The starting design is an antibody Fv whose loops lie across a mostly helical, largely acidic face of its target, the protein with UniProt accession B9LUV3. Every structure and binding effect described here is computed, not measured.

The target: MVSLGLVVARFNDSVTEPMAEAAREAATDRDAVIVDEVSVPGAYDSPLAADRLARRDDVDAVAVVGAIVTGDTDHDHVIASATADKLTQVSLDRDTPVTFGVSGPGMSGAEARERIDKGADAAEAAIDLADELD

The starting design: VH: QVQLVQSGAEVKKPGASVKVSCKGSGYTFTRYWMHWVRQAPGQRLEWIGEIYPGDSDTYYNQKFKGRVTLTVDISASTAYMELSSLRSEDTAVYYCARGRWTYKTGSYMDVWGQGTLVTVSS VL: DVVMTQSPLSLPVTPGEPASISCRSSQSLLYSRGNTYLSWYLQKPGQSPQLLIYGISNTFSGVPDRFSGSGSGTDFTLKISRVEAEDVGVYYCMQGTHYPYTFGQGTKVEIK

This is the structural model for those sequences.
């Protein structure tokens, strides 16, 4: 049974709260357990929370869900890339899977609900990595 | 007690605009979607759009092609729907409805306002 | 837009009889991982719509247990096991999987 840490960014919570729900349901469906959740203001704040969870002996993997809301497409891509880079560094430093389910940038209203499923994808990927690399 | 109370009936001429208000009480206004749905006389319900007051995330039915604007005033716990360039076929009862969205169940509208009749006539 | 087609459009019933309303969608309402976004509403004469069923089969709080929903994919059913006089009105299905959200034509249930 995989024990997960979950980091949830609160920015754009119309998206990130459903993403977190999707992640929790995916974990339950895979017989994994979320041992702790950490709420952070935005996706850019998630690497510190992920690091704290990944340090724990009772955490096998960390899933991060967040949103990058676009009003400035170049800036949003920079933030997303920087966040992903630092989360990858946490994963390597802690020898612990860290996955990143991010919504954005630049989606139409018709595409908005695809964002939610990325939360489930992140949890499933974290579980798969924990199982594969143990 | 969760309630949605809408502004009163309106009579408008073609080409005008209307702004309908919907005041929510008895719940945390910023944690639920607000939907707008209309019903022309004898017709089915028609979804106009939704807004999440917590972050102003907003989705519109493309049928209204930029004629509709959804807004909120958080301090007043009030949602607004403005429909411009009115036509006679816009005559309908306009409802606000509080909505939930969950990954398991999708969107559903659990509390509805009393409706606001908007009549568009020459 | 996803077209929702209800059958029948008019349903005269005798009190105490069962009733069944069909709702079909022009596209699958499956969102992801088995989740399907279909809800049912009742609009009683002169009233606003009220929620009956959400997520195909979940009965909303305060709705009598004689109401049940079922279905999958494109085919959905609302059942009333024993129609009461208070159940008259127009029943609408609504899909929430595809923007824009769309309603069926309505099924008018009335006492004959």
């Amino acid at each position: 049974m995989v024990s997960l840490g979950l980091v949830v960014a609160r920015f754009n919570d119309s998206v990130t709260e459903p993403m977190a729900e999707a992640a929790r349901e995916a974990a339950t469906d895979r017989d994994a357990v979320i041992v702790d959740e950490v709420s952070v203001p935005g996706a850019y704040d998630s690497p510190l929370a992920a690091d704290r969870l990944a340090r724990r002996d009772d955490v096998d993997a960390v899933a991060v869900v967040g949103a990058i809301v676009t009003g400035d497409t170049d800036h949003d891509h920079v933030i997303a890339s920087a966040t992903a880079d630092k989360l990858t560094q946490v994963s390597l430093d802690r020898d612990t899977p860290v996955t990143f389910g991010v919504s954005g940038p630049g989606m139409s209203g018709a595409e908005a609900r695809e964002r939610i499923d990325k939360g489930a994808d992140a949890a499933e990927a974290a579980i798969d990595l924990a199982d594969e690399l143990d | 007690q969760v309630q949605l109370v809408q502004s009163g009936a309106e009579v408008k001429k073609p080409g005008a605009s209307v702004k309908v208000s919907c005041k929510g009480s008895g719940y945390t206004f910023t944690r639920y979607w607000m939907h707008w749905v209309r019903q022309a006389p004898g017709q089915r319900l028609e979804w106009i759009g939704e807004i999440y007051p917590g972050d102003s995330d907003t989705y519109y039915n493309q049928k209204f092609k930029g004629r509709v604007t959804l807004t909120v005033d958080i301090s007043a716990s009030t949602a607004y729907m403005e429909l411009s360039s009115l036509r006679s076929e816009d005559t309908a009862v306009y409802y606000c409805a509080r909505g939930r969205w969950t990954y398991k169940t999708g969107s559903y509208m659990d509390v509805w306002g009393q409706g606001t009749l908007v009549t568009v006539s020459s | 837009d996803v077209v929702m087609t209800q059958s029948p459009l008019s349903l005269p019933v005798t009190p105490g009889e069962p009733a069944s309303i069909s709702c079909r969608s022009s596209q699958s309402l499956l969102y992801s991982r088995g989740n399907t976004y279909l809800s049912w509403y009742l609009q009683k004469p002169g009233q606003s719509p009220q929620l009956l069923i959400y997520g195909i089969s979940n009965t909303f709080s305060g709705v009598p247990d004689r109401f049940s929903g079922s279905g999958s994919g494109t085919d959905f059913t609302l059942k009333i096991s024993r129609v009461e006089a208070e159940d008259v009105g127009v029943y609408y299905c609504m899909q929430g999987t595809h923007y824009p959200y769309t309603f069926g034509q309505g099924t008018k249930v009335e006492i004959k």

HC and LC mark the binder's heavy and light chains, numbered sequentially rather than by an antibody scheme. Residues with neither label belong to the target.

At the center of the site is the target's Arg113. It forms a salt bridge with HC Glu50 and is surrounded by the rings of HC Trp101, LC Tyr31, LC Tyr99 and LC Tyr101. On one side, HC Trp33 and the second heavy-chain loop, CDR-H2, cover Asn12, Asp13 and Ser14. On the other, HC Tyr103 lies against Glu21, Ala22 and Ile116, while LC Arg33 pairs with Asp117, Asp121 and Glu124. Each round makes swaps in the baseline, the best design so far.

Round 1 tries HC Arg31His/Gly54Tyr/Trp101Tyr/Lys104Tyr. This variant is predicted to bind far less tightly than the baseline, which stays. Beforehand, HC Trp101 rests on Pro18, Arg113 and Ile116, HC Lys104 pairs with Glu25, and the other two positions make little or no contact. Afterward, the binder cannot be placed reliably. Shrinking the central ring or crowding Asp13 with a tyrosine could be responsible, but the swaps cannot be separated.

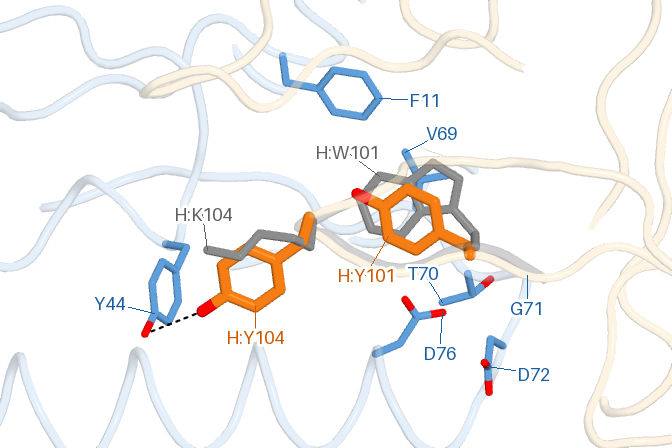
HC Trp101Tyr/Lys104Tyr with the old binder laid onto the new pose, showing old side chains in gray, new ones in orange, and target residues including Phe11, Tyr44 and Asp72 in blue. In every panel, a dashed line is a polar contact in that particular model; the text counts only contacts that most of the models share.

Round 2 combines HC Lys104Arg with LC Ser32His/Tyr99Glu/Tyr101Trp. The modelled interface becomes neither stronger nor weaker, so the baseline holds. Both replaced tyrosines give up hydrogen bonds to Arg113, and HC Arg104 touches Glu25 without the old salt bridge. New hydrogen bonds may compensate: LC His32 switches from Asp117 to Glu114, and LC Glu99 reaches the backbone of Ala110.

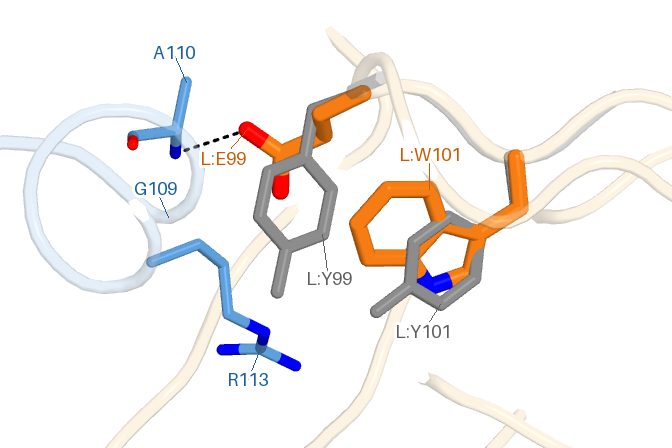
LC Tyr99Glu/Tyr101Trp beside the target's Gly109, Ala110 and Arg113.

Round 3 brings HC Arg31Lys/Asp57Glu and LC Asn35Lys/Gly96Ser/Thr97Ile. Bearing these swaps, the binder is predicted to bind more strongly, and it becomes the baseline. Two positions that had no lasting contact now form salt bridges, HC Lys31 with Asp13 and LC Lys35 with Glu25. The longer HC Glu57 trades a hydrogen bond to Ser14 for one to Asn12 and pairs with Arg115, while LC Ser96 and LC Ile97 stay off the target. Better charge matching around the rim is a plausible explanation, though no single swap can take the credit.

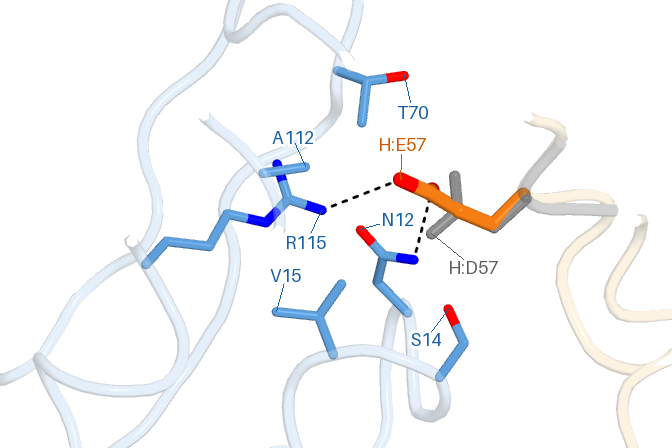
HC Asp57Glu among target residues including Asn12, Ser14 and Arg115.

Round 4 pairs HC Glu57Tyr with LC Arg33Met. Against the baseline, it is expected to lose heavily on binding, and it is dropped. The swaps remove the charges that paired with Arg115 and with the Asp117, Asp121 and Glu124 cluster, and no dependable binding arrangement emerges. Neutral methionine seems a poor partner for that cluster, although the bulky tyrosine may also contribute.

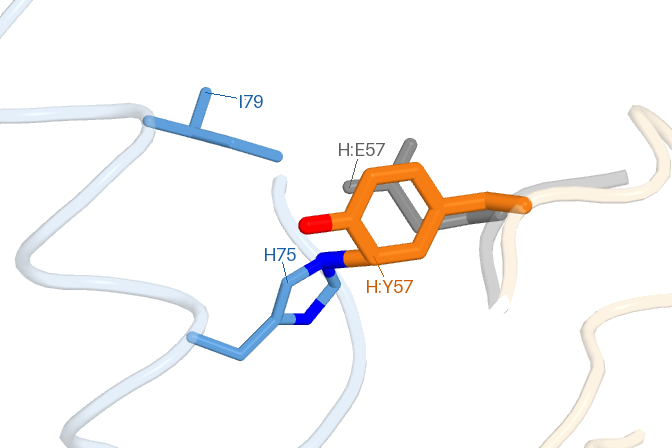
HC Glu57Tyr with the old binder laid onto the new pose, near the target's His75 and Ile79.

Round 5 tests HC Asp55Thr with LC Tyr31Lys. By prediction, this variant may well bind as tightly as the baseline, which remains. HC Thr55 loses the aspartate's hydrogen bonds along Asn12 to Ser14, but it also removes a negative charge next to Asp13, so the effects may cancel. LC Lys31 keeps the hydrogen bond to the Arg113 backbone and stops leaning on Asp117.

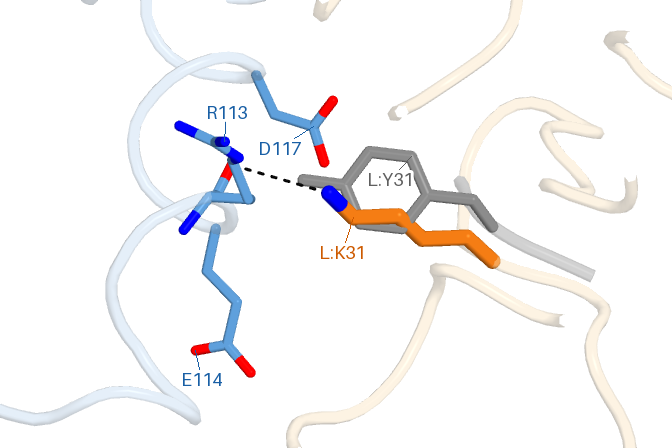
LC Tyr31Lys beside the target's Arg113, Glu114 and Asp117.

Round 6 makes LC Ser39Asn/Ile97Thr, the second swap restoring the starting residue. The computed interface becomes slightly stronger, and both swaps are carried forward. Neither position holds a contact with the target before or after, and HC Tyr103 loses its packing against Asp117. The contacts do not explain this small gain.

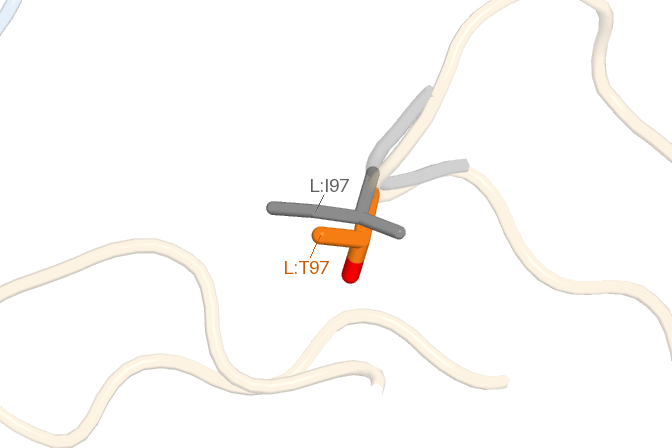
LC Ile97Thr, with no target residue close enough to draw.

Round 7 tries HC Lys104Arg/Ser107Asp with LC Tyr31Trp/Ser96His. With these swaps, predicted binding strength is about unchanged, and none is kept. HC Lys104, which by now only bonds to Glu21 through its backbone, regains the Glu25 salt bridge as arginine. LC Trp31 exchanges a hydrogen bond to the Arg113 backbone for one to Asp117, and the backbone of LC His96 bonds to Arg113. HC Asp107 stays clear of the target. Hydrogen bonds lost from HC Tyr103 and LC Tyr101 may offset the gains.

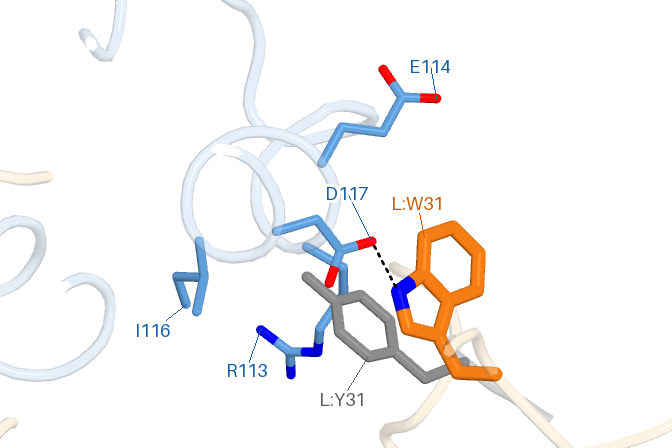
LC Tyr31Trp with the target's Arg113, Glu114, Ile116 and Asp117.

Round 8 joins HC Arg100Tyr to LC Asn39Ser. It likely ties on predicted binding, leaving the baseline in place. Neither position engages the target in either form, which may be why even exchanging a charge for a ring in CDR-H3 matters so little.

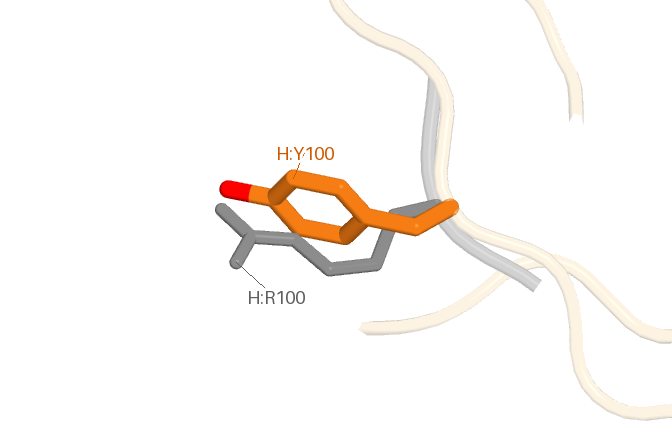
HC Arg100Tyr, with no target residue within drawing distance.

Round 9 tests HC Glu57Asp with LC Tyr31Trp/Asn39Ser. The variant is expected to bind about as tightly as the baseline and is set aside. The shorter HC Asp57 lets go of Asn12 and Arg115 and returns to Ser14. LC Trp31 lies against Arg113 without a hydrogen bond, and LC Ser39 makes no contact. The tie suggests that the Arg115 salt bridge is dispensable.

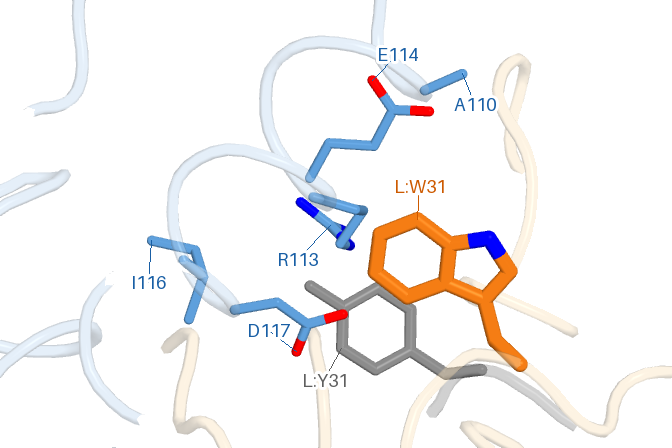
LC Tyr31Trp among target residues including Ala110, Arg113 and Asp117.

Round 10 combines HC Arg100Lys/Lys104Arg with LC Tyr31Trp. Under these swaps, the modelled interface is about as strong as before, and the baseline stands. The heavy-chain swaps preserve both charge and contacts. LC Trp31 covers Arg113 and Glu114 and bonds to Asp117, but LC Arg33 loses its salt bridge to that aspartate, so one partner may simply replace another.

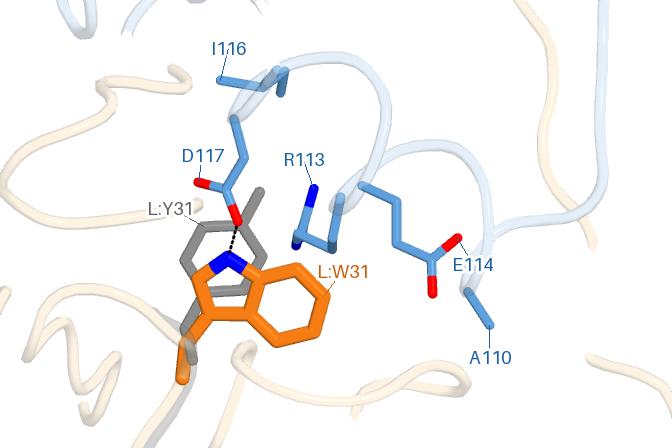
LC Tyr31Trp near target residues including Arg113, Glu114 and Asp117.

Round 11 stays within CDR-H3, with HC Arg100Lys/Lys104Arg/Ser107Asp. So altered, the binder shows much the same computed affinity, and the swaps are not kept. HC Lys100 remains off the target, HC Asp107 only grazes Arg113, and HC Trp101 slips off Ile116. HC Arg104 retains the bond to Glu21, which uses the binder's backbone and so needs no particular side chain.

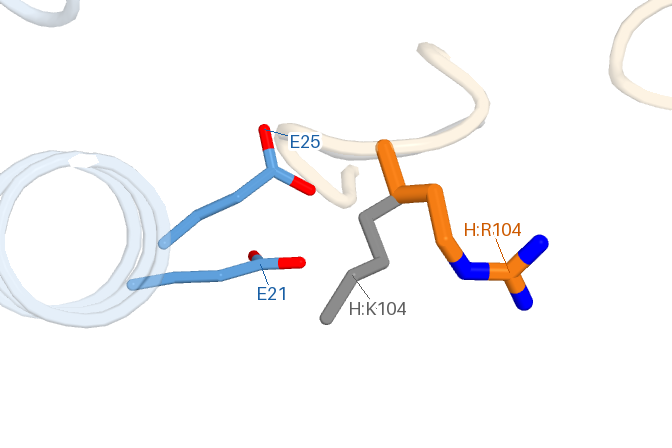
HC Lys104Arg beside the target's Glu21 and Glu25.

Round 12 tries HC Glu57Asn/Ser107Asp with LC Tyr31Trp/Ser96His. It is predicted to win narrowly on binding and becomes the baseline. HC Asn57 bonds to Ser14 in place of Asn12 and Arg115, while HC Asp107 has no lasting contact. LC Trp31 rests on Arg113 and bonds to Asp117, and the LC His96 backbone bonds to Arg113. In exchange, LC Arg33 loses Asp117, and LC Tyr101 and HC Asp55 lose hydrogen bonds to Arg113 and Asn12, respectively. Round 7 shares three of these swaps, which hints that asparagine at HC 57 or keeping lysine at HC 104 helps, but the contacts offer no clear reason.

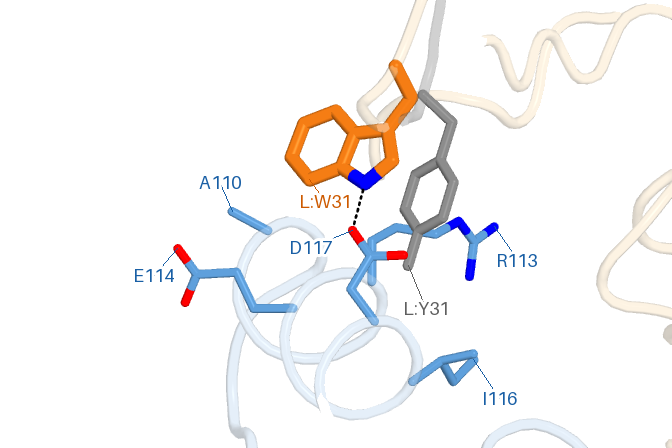
LC Tyr31Trp with target residues including Arg113, Ile116 and Asp117.

Round 13 makes HC Trp33Ser and LC Ser32Asn/Tyr37Glu. This variant is predicted to bind far less tightly than the baseline and is discarded. In the baseline, HC Trp33 covers Ser14, LC Ser32 bonds to Asp117, and LC Tyr37 brushes Arg113. The variant has no trustworthy placement to compare. Removing two aromatic rings may take away both contact surface and support for the neighboring loops.

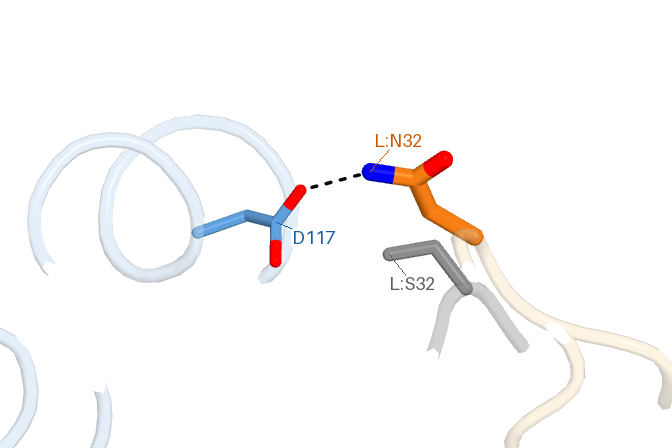
LC Ser32Asn beside the target's Asp117.

Round 14 tests LC Ser32Asn/Asn39Ser/His96Ser. The computed interface grows neither stronger nor weaker, so the baseline stays. LC Asn32 keeps the hydrogen bond to Asp117, LC Ser96 keeps the backbone bond to Arg113, and LC Ser39 remains out of contact. Since LC Asn32 is tolerated here, the two aromatic replacements are the likelier cause of the drop in round 13.

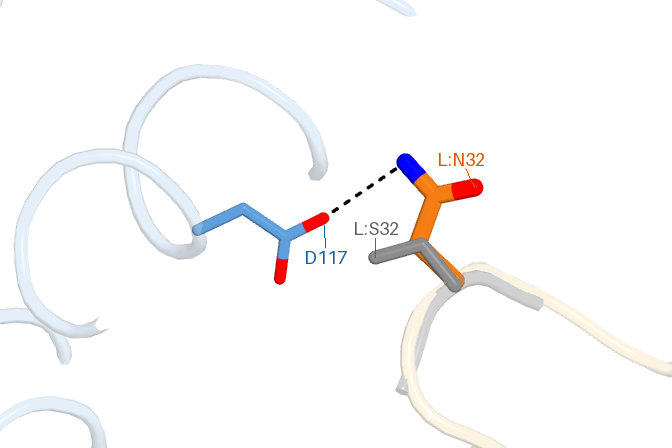
LC Ser32Asn and the neighboring target residue Asp117.

The best design overall comes from round 12 and is predicted to bind far better than the start. It carries HC Arg31Lys/Asp57Asn/Ser107Asp and LC Tyr31Trp/Asn35Lys/Ser39Asn/Gly96His.

The final design: VH: QVQLVQSGAEVKKPGASVKVSCKGSGYTFTKYWMHWVRQAPGQRLEWIGEIYPGDSNTYYNQKFKGRVTLTVDISASTAYMELSSLRSEDTAVYYCARGRWTYKTGDYMDVWGQGTLVTVSS VL: DVVMTQSPLSLPVTPGEPASISCRSSQSLLWSRGKTYLNWYLQKPGQSPQLLIYGISNTFSGVPDRFSGSGSGTDFTLKISRVEAEDVGVYYCMQHTHYPYTFGQGTKVEIK

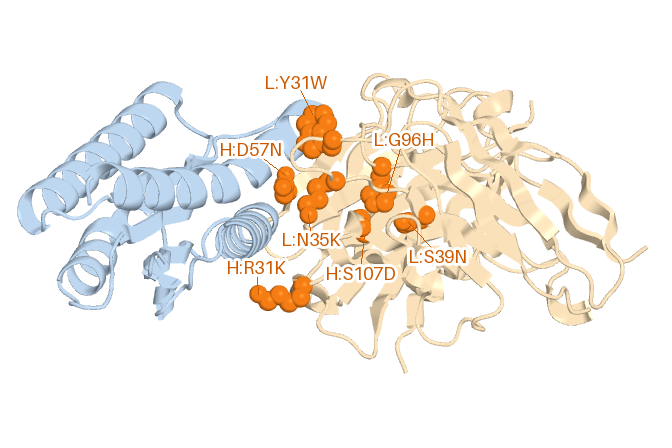
The whole final complex, with the target in pale blue, the binder in pale orange, and side chains that differ from the start as orange spheres.

For this target, the predictions favor an aromatic core bordered by positive charges. HC Trp101, LC Trp31 and LC Tyr99 surround Arg113, HC Tyr103 spans Glu21 and Ile116, and HC Trp33 and HC Tyr52 cover Ser14. Around them, basic side chains meet the target's acids: HC Lys31 at Asp13, LC Lys35 at Glu25, and LC Arg33 at Asp121 and Glu124. Modest polar side chains that can hydrogen bond suit HC 57 and LC 32, while LC 31, LC 96 and HC 100 allow some variety, and HC 104 accepts lysine or arginine.

The predictions argue against shrinking HC Trp33 or HC Trp101, making LC Tyr37 acidic, neutralizing LC Arg33, or putting bulky rings at HC 54 or HC 57. Each of these appears only alongside other swaps, so each is a suspected cause of weaker modelled binding rather than an isolated one.